# Nanobody edits at the interface with a DUF1878 family protein

The target is a DUF1878 family protein from Halobacillus.

Target sequence: MEREDSYKDLHFQVHLLLNVKEMKHYPFTQMVIKHGLTEAEYLETIRLFEELEHTYEQDQEDGLIDHSPLLIHFAGMLCYKMPVEATIMAMYEENIHPSLTDRLLKLIRI

Starting nanobody, numbered sequentially rather than by an antibody scheme: QVQLQESGGGLVQAGGSLRLSCAASGSTSGINIMGWYRQAPGKQREFVAISVQELLIYAGSVKGRFTISRDNAKNTVYLQMNSLEPEDTAVYYCNVGRPRLQYWGQGTQVTVSA

All structures and binding effects described here are computed, and none is measured.

## CDR2 and the target's nonpolar surface

Round 1 edits the starting nanobody, the initial baseline, with Ile33 to Ser, Val52 to Leu and Leu55 to Lys. Ile33 grazes target Ile72, Val52 rests on target Ala75, and Leu55 lies against target Leu71, Val84 and Ile108. The predicted result is a large loss of binding relative to the baseline, and the edits are dropped. No reliable pose emerges. Placing a charged lysine among nonpolar side chains is a plausible cause, though the edits cannot be separated.

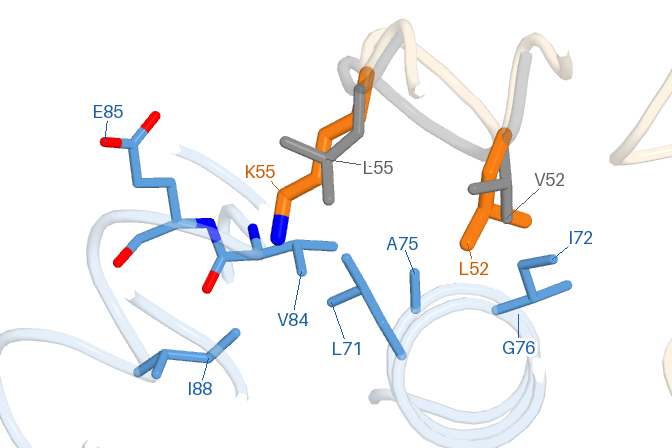
Leu55 to Lys and Val52 to Leu are overlaid on the baseline pose near target Leu71, Ala75 and Val84, with old side chains gray, new ones orange and target residues blue. Only one of the repeated predictions is pictured each time, with dashes for its possible hydrogen bonds; the text counts only contacts that most of the models share.

Round 2 combines Ile50 to Ser, Glu54 to Arg and Pro99 to Leu. Ile50 contacts target Ile72, Glu54 hydrogen-bonds to the backbone of target Val84 and Glu85, and Pro99 in CDR3 covers target Gly76 and Met77. Versus the baseline, this variant is predicted to bind far worse and is discarded. Its placement is uncertain. Serine offers little nonpolar surface, and arginine probably cannot replace a carboxylate that accepts bonds from backbone NH groups.

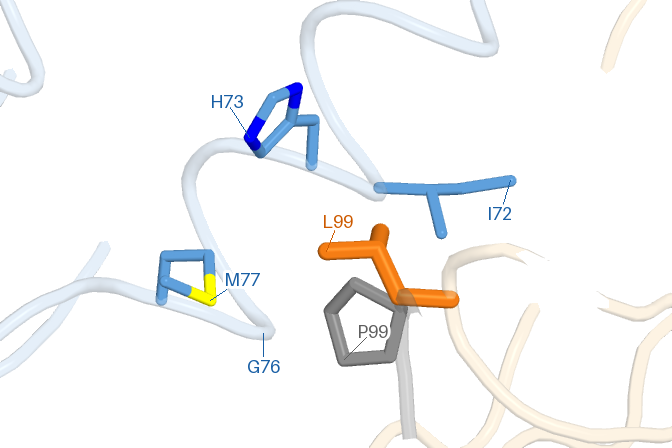
Pro99 to Leu is shown with target Ile72, His73, Gly76 and Met77.

## The contacts around target Gly76 and Val84

Round 3 makes Asn32 to Ser, Ile57 to Phe and Pro99 to Val. Asn32 bonds to the backbone of target Gly76, Ile57 meets target Leu71 and Ile72, and Pro99 sits over Gly76 and Met77. Set against the baseline, the variant is expected to bind much more weakly, so the baseline stands. There is no dependable complex to inspect. The shorter serine may miss the backbone, or the phenyl ring may crowd the target helix.

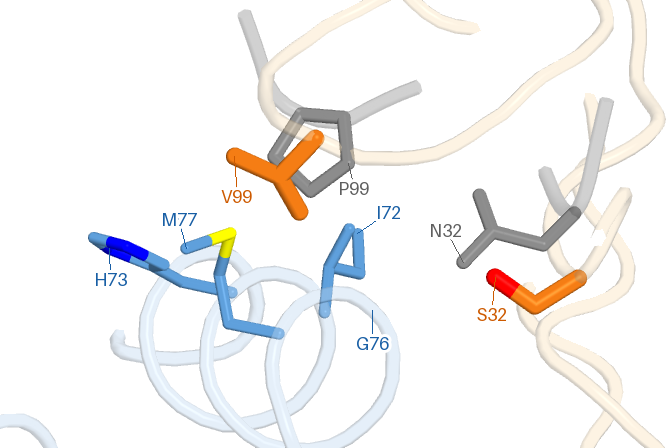
Pro99 to Val and Asn32 to Ser appear beside target His73, Gly76 and Met77.

Round 4 brings Gln53 to Arg, Glu54 to Asp and Pro99 to Val. Gln53 and Glu54 both lean on target Val84, with Glu54 also bonding to the Val84 and Glu85 backbone, while Pro99 touches target Gly76 and Met77. Introducing these edits gives a predicted improvement in binding, and the variant becomes the baseline.

Arg53 keeps the Val84 contact and adds hydrogen bonds to the backbone of target Leu78 and Met82. Its long, donor-rich side chain likely suits the carbonyls of this loop. Asp54 retains the bond to Val84, and Val99 adds contact with target His73. No edit can take sole credit, but Val99 is evidently acceptable here, which shifts suspicion in round 3 toward Ser32 or Phe57.

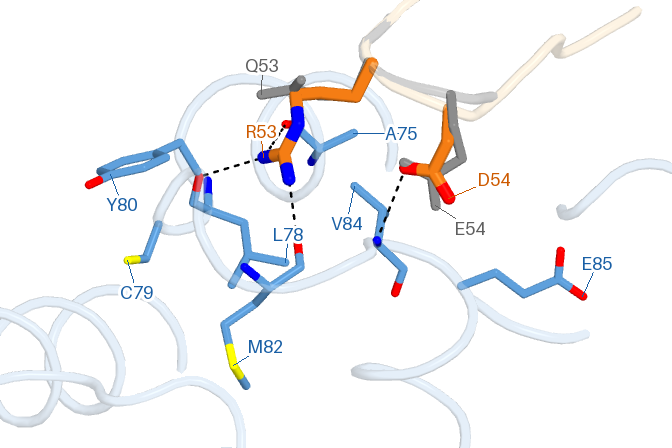
Gln53 to Arg and Glu54 to Asp are shown with target Leu78, Met82, Val84 and Glu85.

Round 5 tests Asn32 to Arg, Ile33 to Tyr and Asp54 to Tyr. Asn32 and Asp54 bond to the target backbone at Gly76 and Val84 respectively, and Ile33 only brushes target Ile72. The computed call is far worse, and none of the edits is kept. The variant has no well-defined pose. All three replacements are bulkier, and tyrosine at 54 removes a compact acceptor, so crowding or lost hydrogen bonding could be responsible.

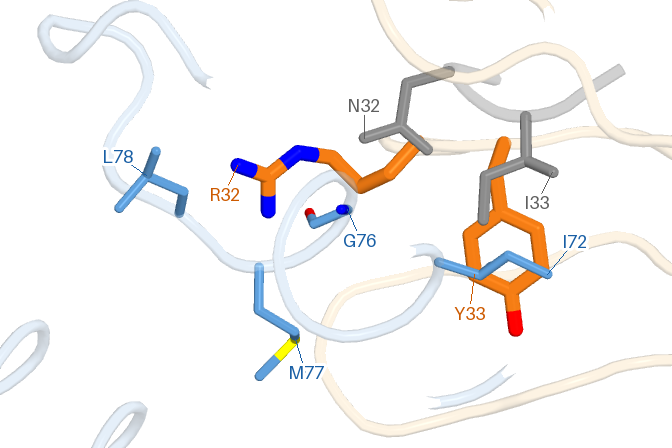
Asn32 to Arg and Ile33 to Tyr are drawn near target Ile72, Gly76 and Met77.

## The target loop and the adjoining helix

Round 6 pairs Arg53 to Lys with Tyr58 to Phe and Arg100 to Tyr. Arg53 bonds to the backbone of target Leu78 and Met82, Tyr58 has no stable contact, and Arg100 skims target Glu51 and Met77. Binding is predicted to show a loss relative to the baseline, which stays in place.

Lys53 contacts target Ala75 and Val84 and keeps the Leu78 bond, but loses the one to Met82. Phe58 remains unengaged, while Tyr100 bonds to target His73 and lies against Met77. A single amino group probably bridges the loop less well than arginine's broad guanidinium, and the new CDR3 contacts apparently do not compensate.

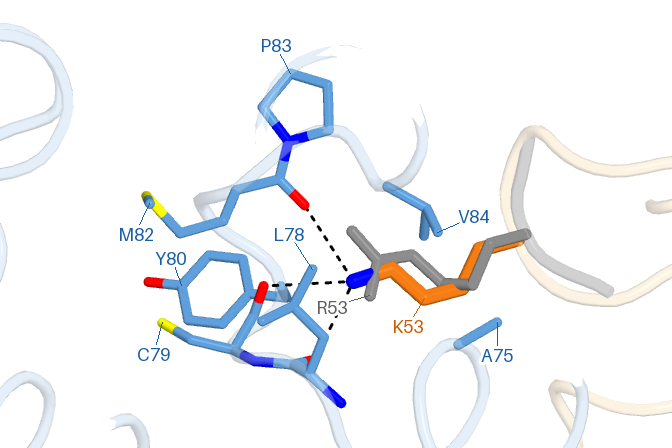
Arg53 to Lys is shown among target Ala75, Leu78, Met82 and Val84.

Round 7 applies Arg53 to Thr, Leu56 to Phe and Ile57 to Val. Arg53 spans the target loop at Leu78 and Met82, Leu56 makes no lasting contact, and Ile57 touches target Leu71. Compared with the baseline, the variant binds far worse in the prediction and is set aside. It settles into no trustworthy pose. Threonine is likely too short to reach the loop backbone, and valine trims the surface offered to Leu71.

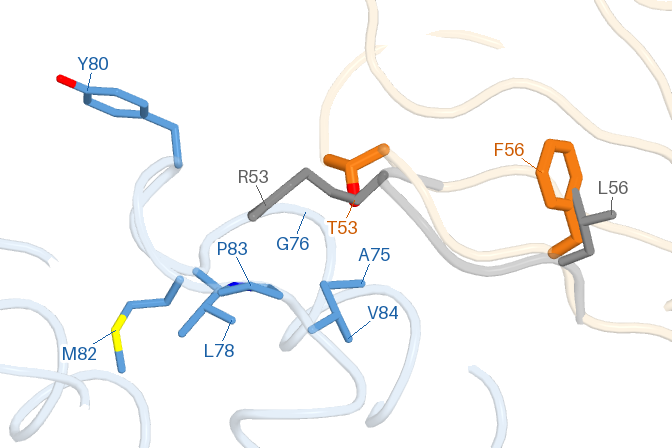
Arg53 to Thr and Leu56 to Phe are drawn with target Leu78, Met82 and Val84.

Round 8 consists of Ile33 to Phe, Ile57 to Asp and Tyr58 to Pro. Ile57 rests on target Leu71, Ile33 is at the fringe of target Ile72, and Tyr58 has no regular partner. Between variant and baseline, the variant is the much weaker predicted binder and goes no further. Its position on the target is unresolved. Aspartate would put charge against a leucine, and proline may distort the strand leaving CDR2.

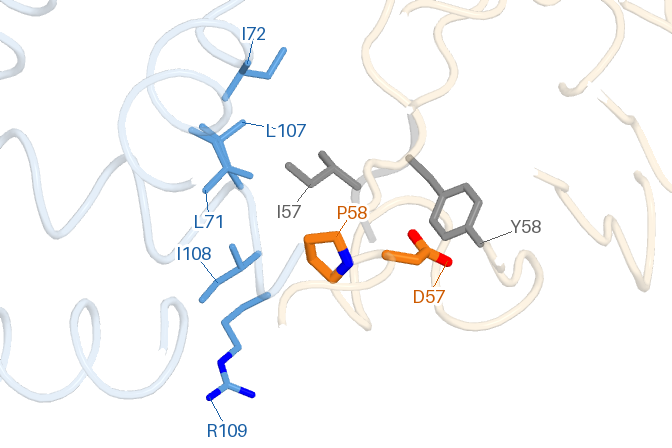
Ile57 to Asp and Tyr58 to Pro appear near target Leu71, Ile72 and Ile108.

## Packing by CDR2 and CDR3

Round 9 makes Arg53 to Gln, Leu55 to Phe and Val99 to Gly. Arg53 bonds to the target loop, Leu55 contacts target Leu71 and Val84, and Val99 covers target His73, Gly76 and Met77. These edits bring a steep decline in predicted binding and are not retained. No credible pose is found. Since the starting design docks with Gln53, the likelier causes are a rigid ring at 55 or the missing side chain at 99.

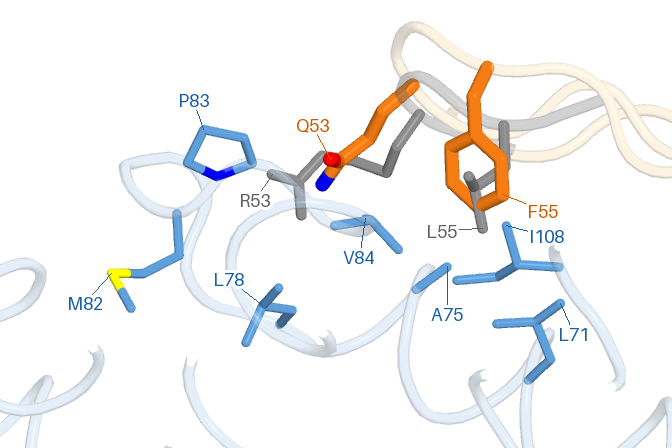
Arg53 to Gln and Leu55 to Phe are shown with target Leu71, Leu78, Met82 and Val84.

Round 10 makes Ile33 to Leu, Leu55 to Ile and Val99 to Tyr. Ile33 grazes target Ile72, Leu55 lies on target Leu71 and Val84, and Val99 meets target His73, Gly76 and Met77. The computed call is far better, and this variant becomes the baseline.

Ile55 keeps both contacts and also reaches target Ala75, Glu85 and Ile108. Tyr99 extends the CDR3 footprint to target Ile72, while Leu33 has no consistent contact. Elsewhere, binder Phe47, Asp54 and Arg100 gain packing against target Ile72, Pro83 and Met77 respectively, and binder Asn32 loses its bond to Gly76. Isoleucine's branching probably fits the nonpolar patch better, and a flat ring can lie close to the helix where Gly76 leaves room. Their separate contributions are unknown.

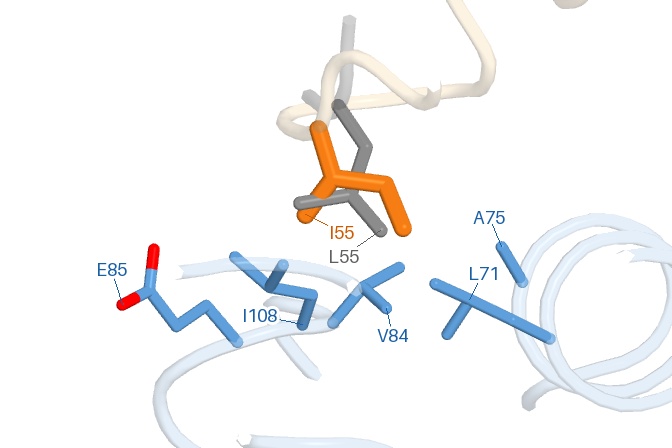
Leu55 to Ile is shown among target Leu71, Ala75, Val84, Glu85 and Ile108.

Round 11 introduces Ile50 to Met, Ile57 to Tyr and Tyr99 to Lys. All three original residues touch target Ile72, with Ile57 also on Leu71 and Tyr99 also on His73, Gly76 and Met77. The predicted result is a large loss of binding, leaving the baseline unchanged. The complex cannot be placed reliably. Reshaping three neighbors of Ile72 likely disrupts the packing, and lysine trades a broad ring for a flexible, charged chain.

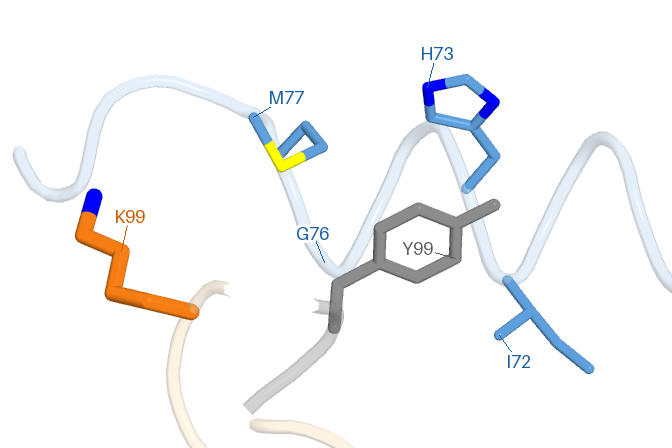
Tyr99 to Lys is overlaid on the baseline pose beside target Ile72, His73, Gly76 and Met77.

Round 12 combines Ile50 to Leu, Arg53 to Trp and Ile55 to Trp. Ile50 contacts target Ile72, Arg53 now bonds to the backbone of target Leu78, Tyr80 and Met82, and Ile55 fills the patch between target Leu71 and Val84. Versus the baseline, the variant is expected to bind far worse and is dropped. No clear pose results. Tryptophan probably overfills the site at 55 and cannot reproduce arginine's spread of hydrogen bonds at 53.

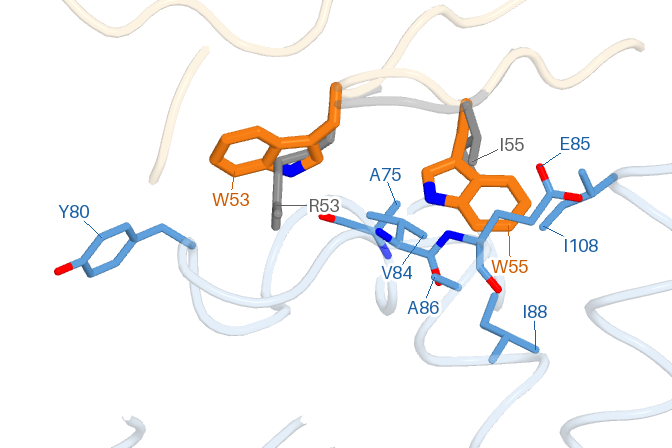
Ile55 to Trp and Arg53 to Trp are overlaid on the baseline pose near target Tyr80, Val84 and Ile108.

Round 13 tests Ile57 to Phe, Tyr99 to His and Arg100 to Asn. Ile57 lies on target Leu71 and Ile72, Tyr99 follows the target helix from Ile72 to Met77, and Arg100 leans on Met77. Next to the baseline, the variant is modelled as a much weaker binder and is not kept. Its docking is indeterminate. Every variant with a ring at 57 has fared this way, suggesting limited room, although the smaller residues at 99 and 100 may also lose packing.

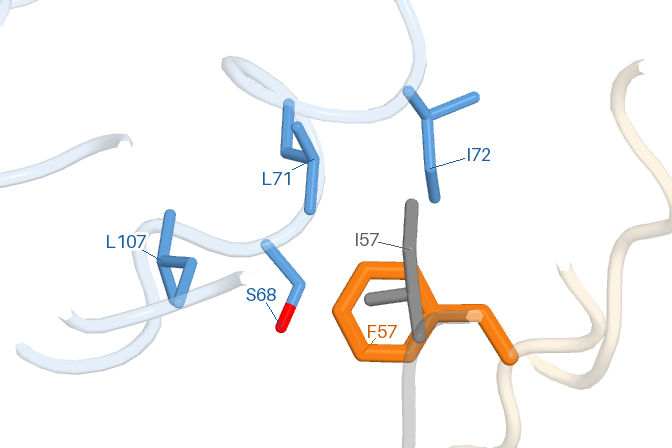
Ile57 to Phe is drawn with target Ser68, Leu71, Ile72 and Leu107.

## The Val84 backbone and neighboring contacts

Round 14 applies Ile50 to Leu, Asp54 to Asn and Tyr58 to Phe. Ile50 touches target Ile72, and Tyr58 skims target Ser68. Asp54 rests on target Pro83 and Val84 and bonds to the Val84 and Glu85 backbone. With these edits, predicted binding declines, and the baseline is retained.

Leu50 and Phe58 preserve the earlier contacts, but Asn54 no longer engages the target, and binder Ile55 loses contact with Ala75. Asparagine is close to aspartate in size, so charge is the likely difference. A carboxylate suits the free NH groups at the start of a helix, where Val84 and Glu85 sit.

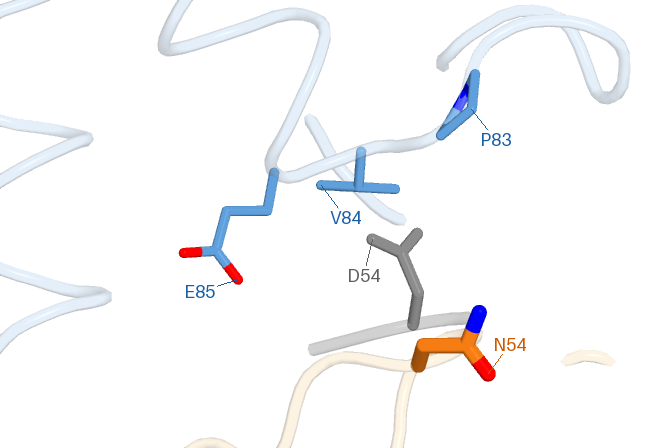
Asp54 to Asn is shown with target Pro83, Val84 and Glu85.

Round 15 makes Val52 to Ile, Ile55 to Pro and Arg100 to Lys. Val52 meets target Ala75, Ile55 occupies the adjacent nonpolar patch, and Arg100 contacts target Met77. The computed call is far worse, and the edits are discarded. No convincing pose is available. Proline may bend CDR2 and leave the patch underfilled, while the larger residue at 52 may crowd Ala75.

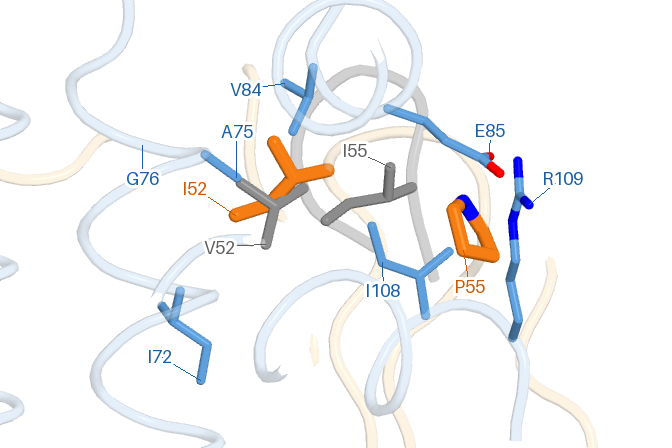
Ile55 to Pro and Val52 to Ile are overlaid on the baseline pose near target Ala75, Val84 and Ile108.

Round 16 brings Ile50 to Met, Asp54 to Leu and Arg100 to Leu. Ile50 and Arg100 contact target Ile72 and Met77 respectively, and Asp54 bonds to the backbone of target Val84 and Glu85. Predicted binding shows a large loss relative to the baseline, which stands. The pose is again undetermined. Leucine's side chain cannot accept hydrogen bonds, which fits the inferred need for an acid at 54, though the other edits may contribute.

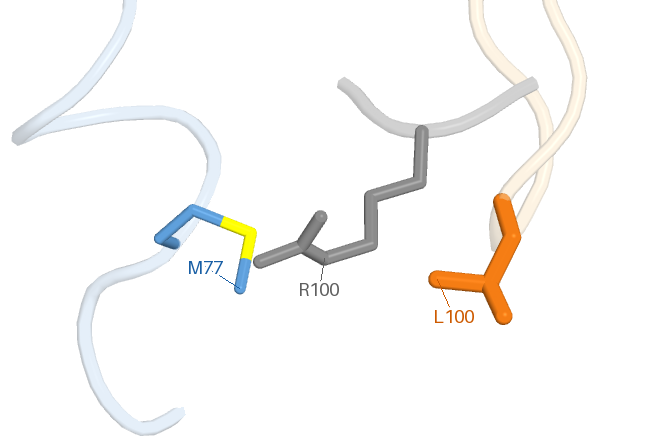
Arg100 to Leu is overlaid on the baseline pose beside target Met77.

## The resulting interface

The best design is that of round 10, which differs from the start by Ile33 to Leu, Gln53 to Arg, Glu54 to Asp, Leu55 to Ile and Pro99 to Tyr. It is predicted to bind far better than the starting nanobody, with moderate confidence in the interface.

Its sequence is: QVQLQESGGGLVQAGGSLRLSCAASGSTSGINLMGWYRQAPGKQREFVAISVRDILIYAGSVKGRFTISRDNAKNTVYLQMNSLEPEDTAVYYCNVGRYRLQYWGQGTQVTVSA

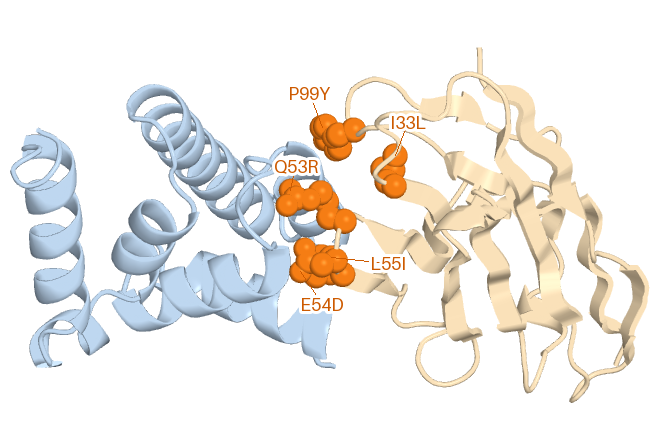
The whole complex shows the target in pale blue, the binder in pale orange and the side chains that differ from the start as orange spheres.

The predictions favor compact aliphatic binder residues against the target's nonpolar face: Ile50 on Ile72, Val52 on Ala75, Ile57 on Leu71 and Ile72, and Ile55 between Leu71, Val84 and Ile108. Binder Tyr99 supplies a broad ring over Gly76, with Arg100 beside it on Met77. Framework Phe47 and Lys63, which are never edited, contact target Ser68 and Ile72, and Ile110, respectively.

For polar contacts, the predictions favor arginine at binder position 53, donating to the backbone of target Leu78, Tyr80 and Met82, and an acid at 54, accepting from Val84 and Glu85. They disfavor variants that remove that acid, put rings or charges at 55 or 57, put proline at 55, enlarge 52, or place glycine or lysine at 99. Because every round changes several residues together, these preferences remain inferences.